# Mutating an antibody Fv against a Pseudomonas PAAR protein

The target is a PAAR domain-containing protein from Pseudomonas: MLPLVRVGDSMSPFGGEVLEGHYEAFGQPVACVGDQARCELHGLTHIAEGTSVAIMDGKLVALHGHECDCGCTLVSSLAASFMVVAP

The starting antibody Fv is: VH: QVQLVQSGAEVKKPGASVKVSCKGSGYTFTKNPIHWVRQAPGQRLEWIGEIVPRYLSTYYNQKFKGRVTLTVDISASTAYMELSSLRSEDTAVYYCARGGPRLGEPSYFDVWGQGTLVTVSS VL: DVVMTQSPLSLPVTPGEPASISCRSSQSLTSRVGANFVNWYLQKPGQSPQLLIYGGSNRFSGVPDRFSGSGSGTDFTLKISRVEAEDVGVYYCMQNWDETPTFGQGTKVEIK

Folding the sequences together gives this model.
């Protein structure tokens, strides 16, 4: 079970920040494939992975551990109990 | 030895299209993005766009959006840049360049192709 | 787009003397944790560009230690401690902070 990622959430392993999102969940826009992020090492990048079971504005919703184009992964600020998407 | 080898020079008329190839060797082609950069005679370098072969993601300089298309053939380790509706201002040397690998290193252009001169003349 | 402004645009240098090239950006290129999103390239006559410095101050593999980069925020500098004949060419700074990377005008370094 993996929580969704939102604007302001961080990246691993070098740090970073999600910059774009759609709609809101718990007060922040939800990140999707194609949305911008900024990696502290690689600079501006985009979310490259998402789940096919959750779609917003025609884009796959990104979850904790999904990759950006730079290869770094997203880190959700939500507790694991707030979002459940199983492959 | 990492190399990017580009297709040869082209002469085109205004309104035509050009497709430049960039073949990578000496590394795993999907580990790195490919960028395209041009340089008109006596001018600064200008970024055109980026393609990420792992995800087939493309990102374009807004100046060229609608006229440029970036593609890859992963099995051939080759990237392509197609520029349409050519004008005399598009006369330039077009470079492909390898971006840094995923996870491993900062984003920079570490290997460049030799360049492809595209001349647009009436 | 972020505008990158280099100075000087032409830099004649006596061999063995230092050289310094300035690059100023229209907005800060420094992240919240102090990472700098500036790269420096050298384009020798008739050649493709080659990477010298990344992240504002990190020397790329194989680049001689006479090259150094510094700066933060909107002001970045490339220094050559002692210019050699092989250092002739056009130097470009580049930002990769925003969506569209942009280059400076170039600084032509030549032996006088």
């Amino acid at each position: 079970m993996l929580p969704l990622v939102r604007v302001g959430d961080s990246m691993s392993p070098f740090g970073g920040e999600v910059l774009e999102g759609h709609y809101e969940a718990f007060g922040q826009p939800v990140a999707c494939v194609g949305d911008q992020a900024r990696c502290e090492l690689h600079g501006l990048t985009h979310i490259a992975e998402g789940t096919s079971v959750a779609i917003m504005d025609g884009k796959l919703v990104a979850l904790h551990g999904h990759e950006c184009d730079c290869g770094c992964t997203l880190v959700s600020s939500l507790a694991a109990s707030f979002m459940v998407v199983a492959p | 030895q990492v190399q990017l080898v580009q297709s040869g020079a082209e002469v085109k008329k205004p309104g035509a299209s050009v497709k430049v190839s960039c073949k990578g060797s000496g590394y795993t082609f999907t580990k790195n993005p490919i960028h395209w950069v041009r340089q008109a005679p006596g001018q600064r370098l200008e970024w055109i766009g980026e393609i990420v072969p792992r995800y087939l993601s493309t990102y374009y300089n807004q100046k060229f959006k609608g006229r440029v298309t970036l593609t890859v053939d992963i099995s051939a380790s080759t990237a392509y840049m197609e520029l349409s509706s050519l004008r005399s201002e598009d006369t330039a040397v077009y470079y492909c360049a390898r971006g840094g690998p995923r996870l491993g290193e900062p984003s920079y252009f570490d290997v460049w192709g030799q360049g492809t001169l595209v001349t647009v003349s009436s | 787009d972020v505008v990158m402004t280099q100075s000087p645009l032409s830099l004649p240098v006596t061999p063995g003397e230092p050289a310094s090239i300035s690059c100023r950006s229209s907005q800060s290129l420094t992240s919240r944790v102090g990472a700098n999103f500036v790269n420096w390239y050298l384009q020798k006559p008739g050649q493709s560009p080659q990477l010298l410095i990344y992240g504002g101050s990190n020397r790329f593999s194989g680049v001689p230690d006479r090259f150094s980069g510094s700066g933060s925020g909107t002001d970045f500098t490339l220094k050559i401690s002692r210019v050699e004949a092989e250092d002739v060419g056009v130097y470009y700074c580049m930002q990769n902070w925003d969506e569209t990377p942009t280059f400076g005008q170039g600084t032509k370094v030549e032996i006088k």

Binder residues are labeled HC (heavy chain) or LC (light chain) and numbered sequentially along each. Initially, the heavy chain meets the acidic target residues Glu67 and Asp69 and neighboring Cys70, while the light chain covers target Arg38 and the loop from Glu40 to Gly43. All structures here are modeled, so every effect on binding is a prediction, not a measurement.

## HC R54K

HC R54K is predicted to leave binding about the same. Lysine keeps the positive charge and the salt bridge to target Glu67. Elsewhere, a gained hydrogen bond to target His42 may offset one lost to Cys70. The starting design remains the current lead.

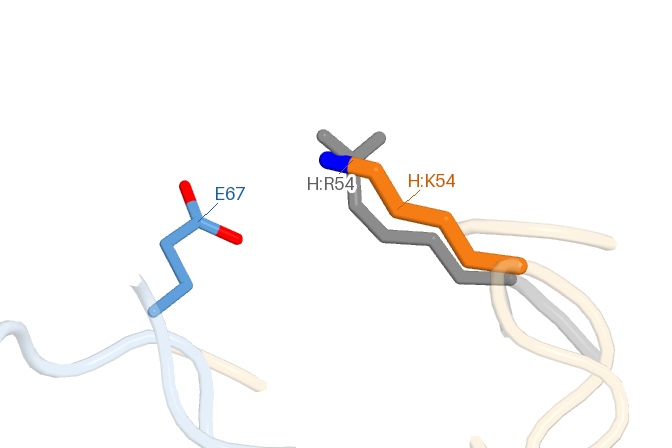
HC R54K beside target Glu67, with the old side chain gray, the new one orange and target residues blue. In every panel, a dashed line is a polar contact in that particular model; the text follows the consensus of the predictions, so the two can differ.

## LC G56A + LC W97E

Together, LC G56A + LC W97E are predicted to boost binding, and both carry forward. LC position 56 has no steady target contact before or after. LC Glu97 keeps the backbone hydrogen bond to target Arg38 but loses tryptophan's packing.

The Fv also shifts: HC Arg54 switches its salt bridge from target Glu67 to Asp69, HC Val52 moves onto target His46, and HC Tyr55 reaches target Val33. This new seating may explain the gain, though neither mutation can be credited alone.

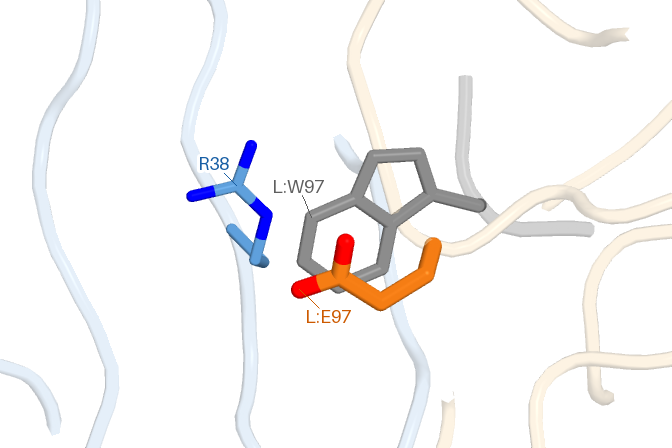
LC W97E beside target Arg38.

## HC L103P + LC E99Y

Predicted binding holds steady with HC L103P + LC E99Y, and neither is kept. HC Leu103 rests against target Cys70 and LC Glu99 against target Leu19, whereas their replacements only graze the surface. Those contacts seem to contribute little.

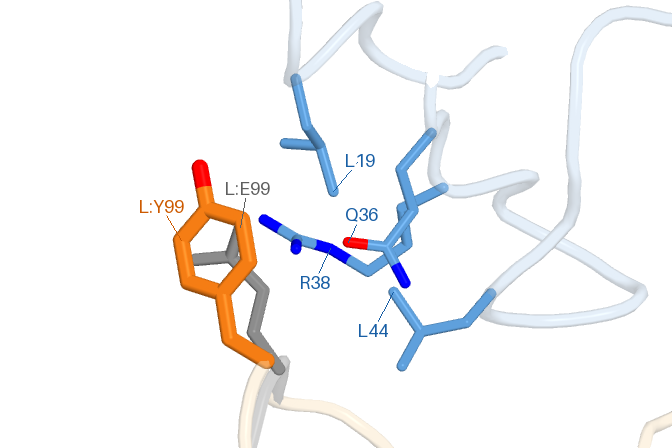
LC E99Y with target Leu19, Gln36, Arg38 and Leu44.

## HC Y55D + LC N96K

The mutant HC Y55D + LC N96K is predicted to diminish binding and is dropped. HC Tyr55 spreads over target Val33, Gly34, His46 and Asp69, hydrogen bonding to the last. Aspartate retains Val33 and bonds to the Gly34 backbone, but covers less and brings negative charge near Asp69. That is a plausible cause, although LC Lys96, which like the original asparagine only brushes target Leu44, may contribute.

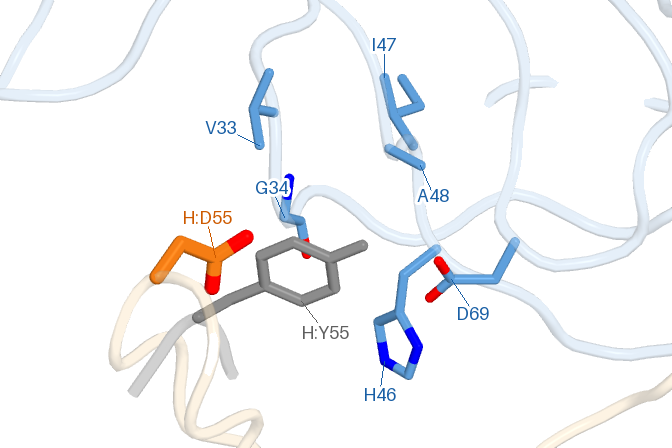
HC Y55D among target Val33, Gly34, His46 and Asp69.

## HC L103V + LC D98T

HC L103V + LC D98T makes no appreciable difference to predicted binding, so the current lead stands. The shorter HC Val103 largely withdraws from target Cys70, while LC position 98 stays at the fringe near target Leu44. Snug packing at HC 103 again looks dispensable.

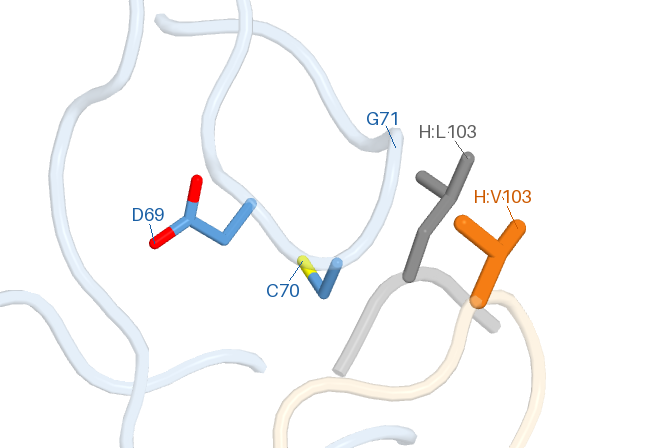
HC L103V near target Asp69, Cys70 and Gly71.

## LC F37H + LC E99Y

LC F37H + LC E99Y is predicted to diminish binding sharply and is discarded. The mutant cannot be placed reliably on the target. In the current lead, LC Phe37 lies across target Leu41, His42 and Gly43, a patch that may suit the smaller, more polar histidine poorly. Since LC E99Y is tolerated in an earlier pair, suspicion falls on LC F37H.

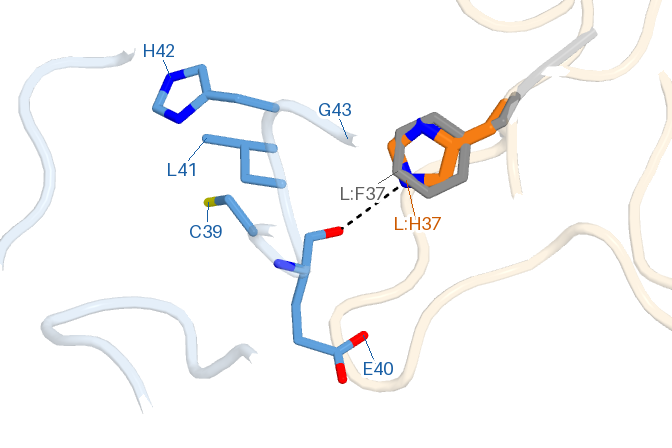
LC F37H against target Leu41, His42 and Gly43.

## HC P101F + LC R32H

With HC P101F + LC R32H, binding is predicted to stay level, and the pair is not adopted. HC Pro101 touches target Thr45; phenylalanine instead reaches Asp69 and Cys70. Nearby binder backbone gains hydrogen bonds to target His42, but HC Leu103 loses target Cys70, perhaps an even trade. LC His32 preserves arginine's packing and backbone hydrogen bond with target Glu40.

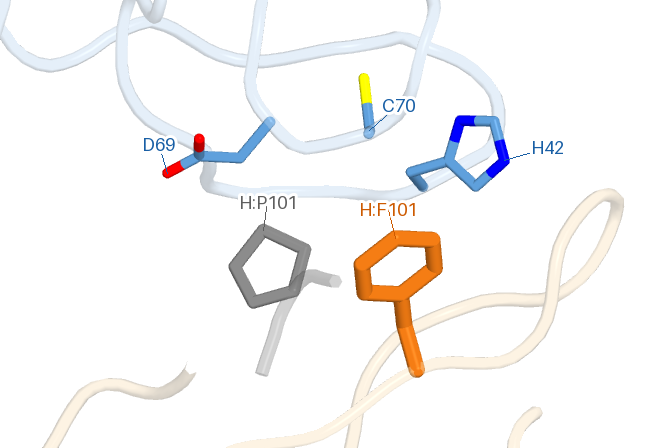
HC P101F near target His42, Asp69 and Cys70, with the old binder overlaid on the new pose.

## HC Y55L + LC A35E

Combining HC Y55L + LC A35E is predicted to diminish binding greatly, and neither is retained. No dependable pose emerges. Leucine lacks the ring of HC Tyr55 and its hydroxyl for bonding to target Asp69, while glutamate puts bulk and charge where LC Ala35 meets hydrophobic target Leu41. Either could be responsible.

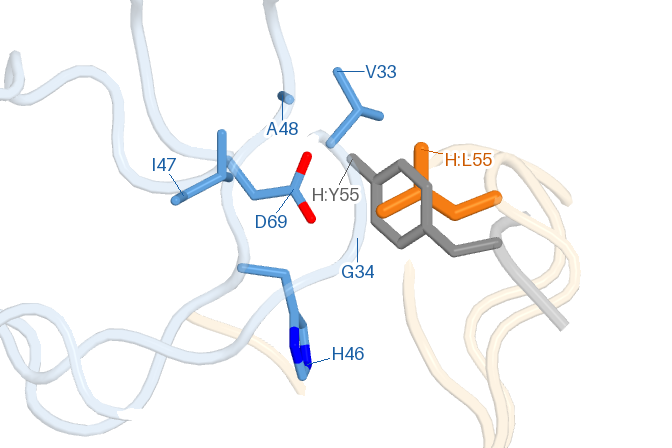
HC Y55L with target Val33, Gly34, His46 and Asp69.

## LC V33Y + LC F37N

LC V33Y + LC F37N is predicted to diminish binding severely and is set aside. Its bound arrangement is uncertain. Both original residues touch target Leu41, with LC Val33 also meeting target Phe14 and Glu40. Tyrosine may crowd that space, while asparagine removes an aromatic surface from the target loop.

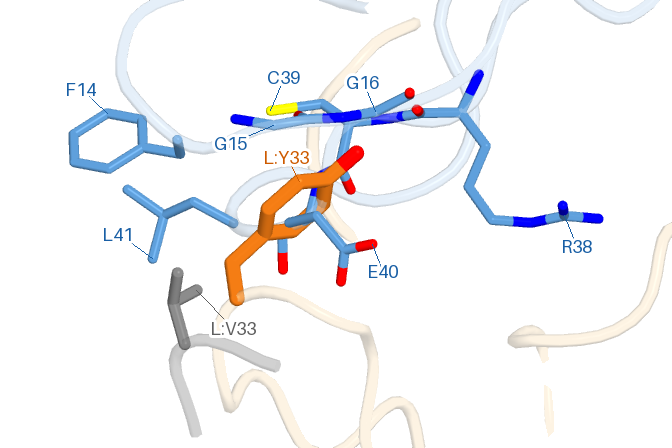
LC V33Y near target Phe14, Glu40 and Leu41, with the mutant overlaid on the earlier pose.

## LC E99G

On its own, LC E99G is predicted to leave binding essentially unchanged, and it is not carried forward. Removing the side chain forfeits packing against target Leu19, and LC Phe37 loses touch with target His42. The glutamate therefore appears expendable.

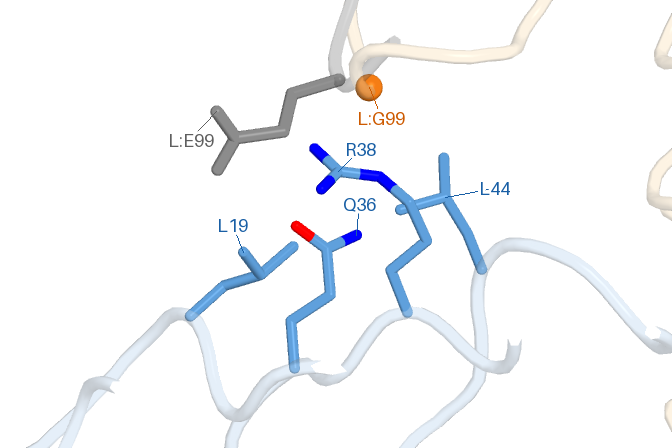
LC E99G with target Leu19, Gln36, Arg38 and Leu44.

## HC L103P + LC D98E

The pair HC L103P + LC D98E is predicted to diminish binding steeply, so the current lead stays. No trustworthy pose results, and the old contacts do not explain why: LC Asp98 only skims target Arg38 and Leu44, and HC L103P is tolerated with another partner. The longer acidic side chain, or the combination, may be at fault.

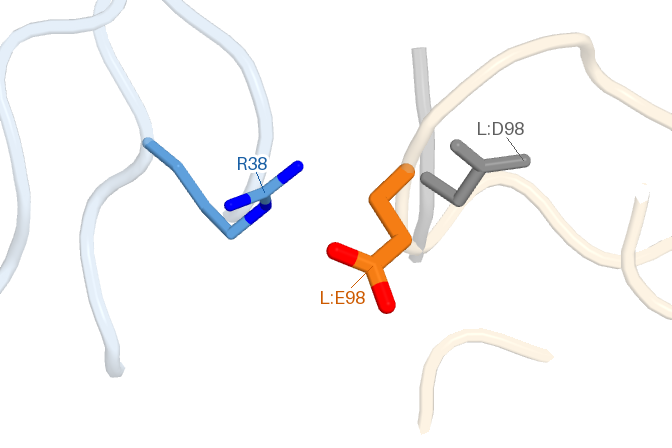
LC D98E near target Arg38, with the mutant overlaid on the earlier pose.

## HC G99R + LC E97W

HC G99R + LC E97W is predicted to boost binding and becomes the current lead. Where glycine makes no lasting contact, the long HC Arg99 reaches the backbone of target Leu44 with a hydrogen bond. The restored LC Trp97 keeps the backbone bond to target Arg38 and packs against it again, as aromatic rings often do with arginine. Either mutation, or both, could supply the gain.

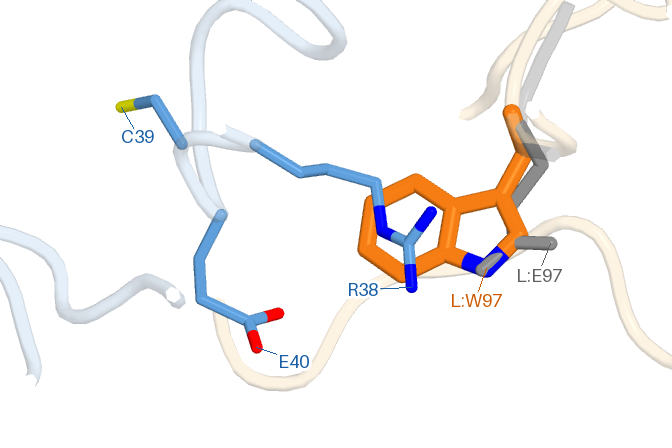
LC E97W beside target Arg38, Cys39 and Glu40.

## LC V33I

LC V33I is predicted to be neutral for binding and is not kept. Isoleucine touches target Phe14, Glu40 and Leu41 just as valine does, suggesting room for an extra carbon but no reward for it.

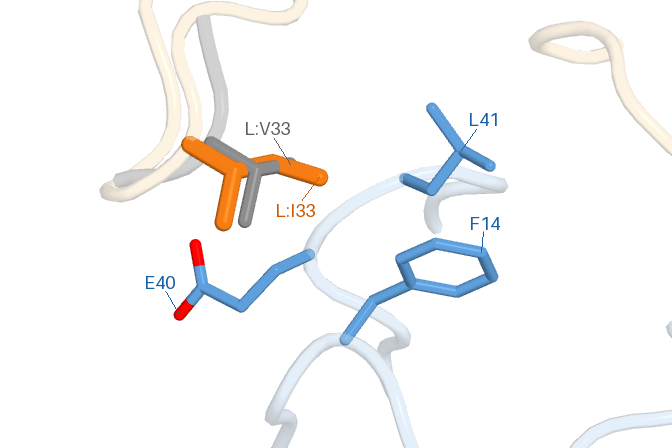
LC V33I against target Phe14, Glu40 and Leu41.

## HC L103H + LC V33K

The mutant HC L103H + LC V33K is predicted to diminish binding drastically and is rejected. LC Lys33 stays with acidic target Glu40 but abandons Phe14 and Leu41, and HC His103 loses leucine's contacts with target Asp69 and Cys70. The Fv shifts, returning HC Val52 and HC Tyr55 to starting contacts. A charge on the hydrophobic patch is a likely cause, though it is not tested alone.

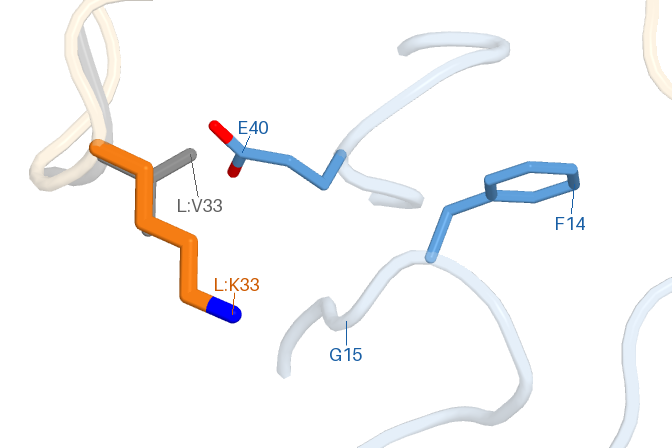
LC V33K near target Phe14, Gly15 and Glu40, with the old binder overlaid on the new pose.

## HC P101M

The single mutation HC P101M is predicted to boost binding and joins the current lead. Proline by now has no stable target contact, whereas methionine nestles against target His42 and Cys70. This apparently outweighs the lost bond from HC Arg99 to target Leu44. A flexible side chain may fit better than the earlier phenylalanine, though that mutant differs elsewhere too.

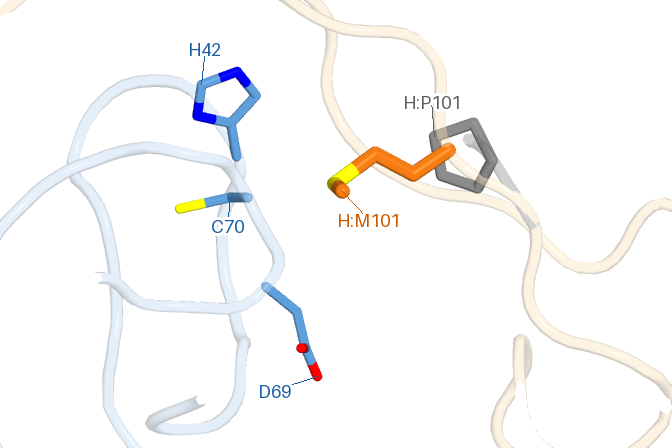
HC P101M with target His42, Asp69 and Cys70.

## HC R99I + LC W97Q

HC R99I + LC W97Q is predicted to diminish binding and is left behind. Isoleucine cannot replace the hydrogen bond that HC Arg99 now makes to target His46. LC Gln97 retains the backbone bond to target Arg38 but loses packing against Arg38 and Glu40. A new salt bridge from LC Arg32 to target Glu40 seems insufficient compensation.

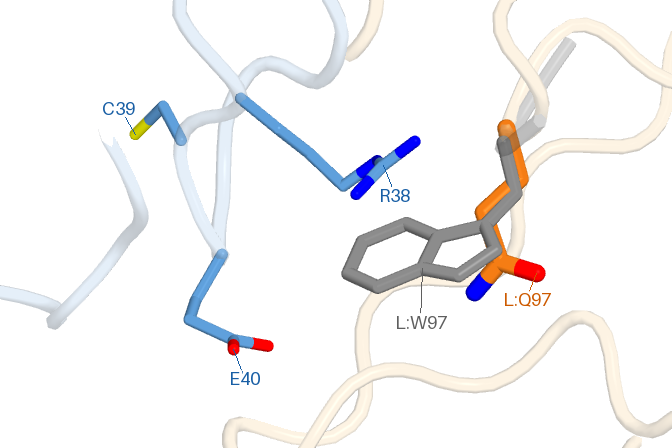
LC W97Q beside target Arg38, Cys39 and Glu40.

## The resulting design and its interface

The best design carries HC G99R + HC P101M + LC G56A and is predicted to bind far better than the start, with a confidently modeled interface: VH: QVQLVQSGAEVKKPGASVKVSCKGSGYTFTKNPIHWVRQAPGQRLEWIGEIVPRYLSTYYNQKFKGRVTLTVDISASTAYMELSSLRSEDTAVYYCARRGMRLGEPSYFDVWGQGTLVTVSS VL: DVVMTQSPLSLPVTPGEPASISCRSSQSLTSRVGANFVNWYLQKPGQSPQLLIYGASNRFSGVPDRFSGSGSGTDFTLKISRVEAEDVGVYYCMQNWDETPTFGQGTKVEIK

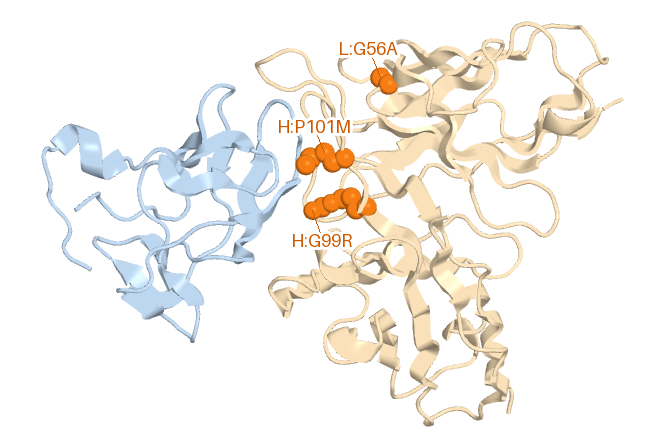
The final complex, with the target pale blue, the binder pale orange and side chains that differ from the start as orange spheres.

The predictions favor nonpolar cover around target Leu41: valine or isoleucine at LC 33, small alanine at LC 35 and phenylalanine at LC 37. They also favor HC Tyr55 spanning target Val33 and Asp69, and flexible HC Met101 against target His42 and Cys70, the only gain traced to a single mutation. Hydrogen-bonding HC Arg99 and aromatic LC Trp97 are supported as a pair, while LC 99 is permissive.

Although the evidence comes from double mutants, the predictions argue against charged or much larger residues at LC 33 and LC 35, polar replacements at LC 37, removing the ring at HC 55, and combining HC L103P with LC D98E.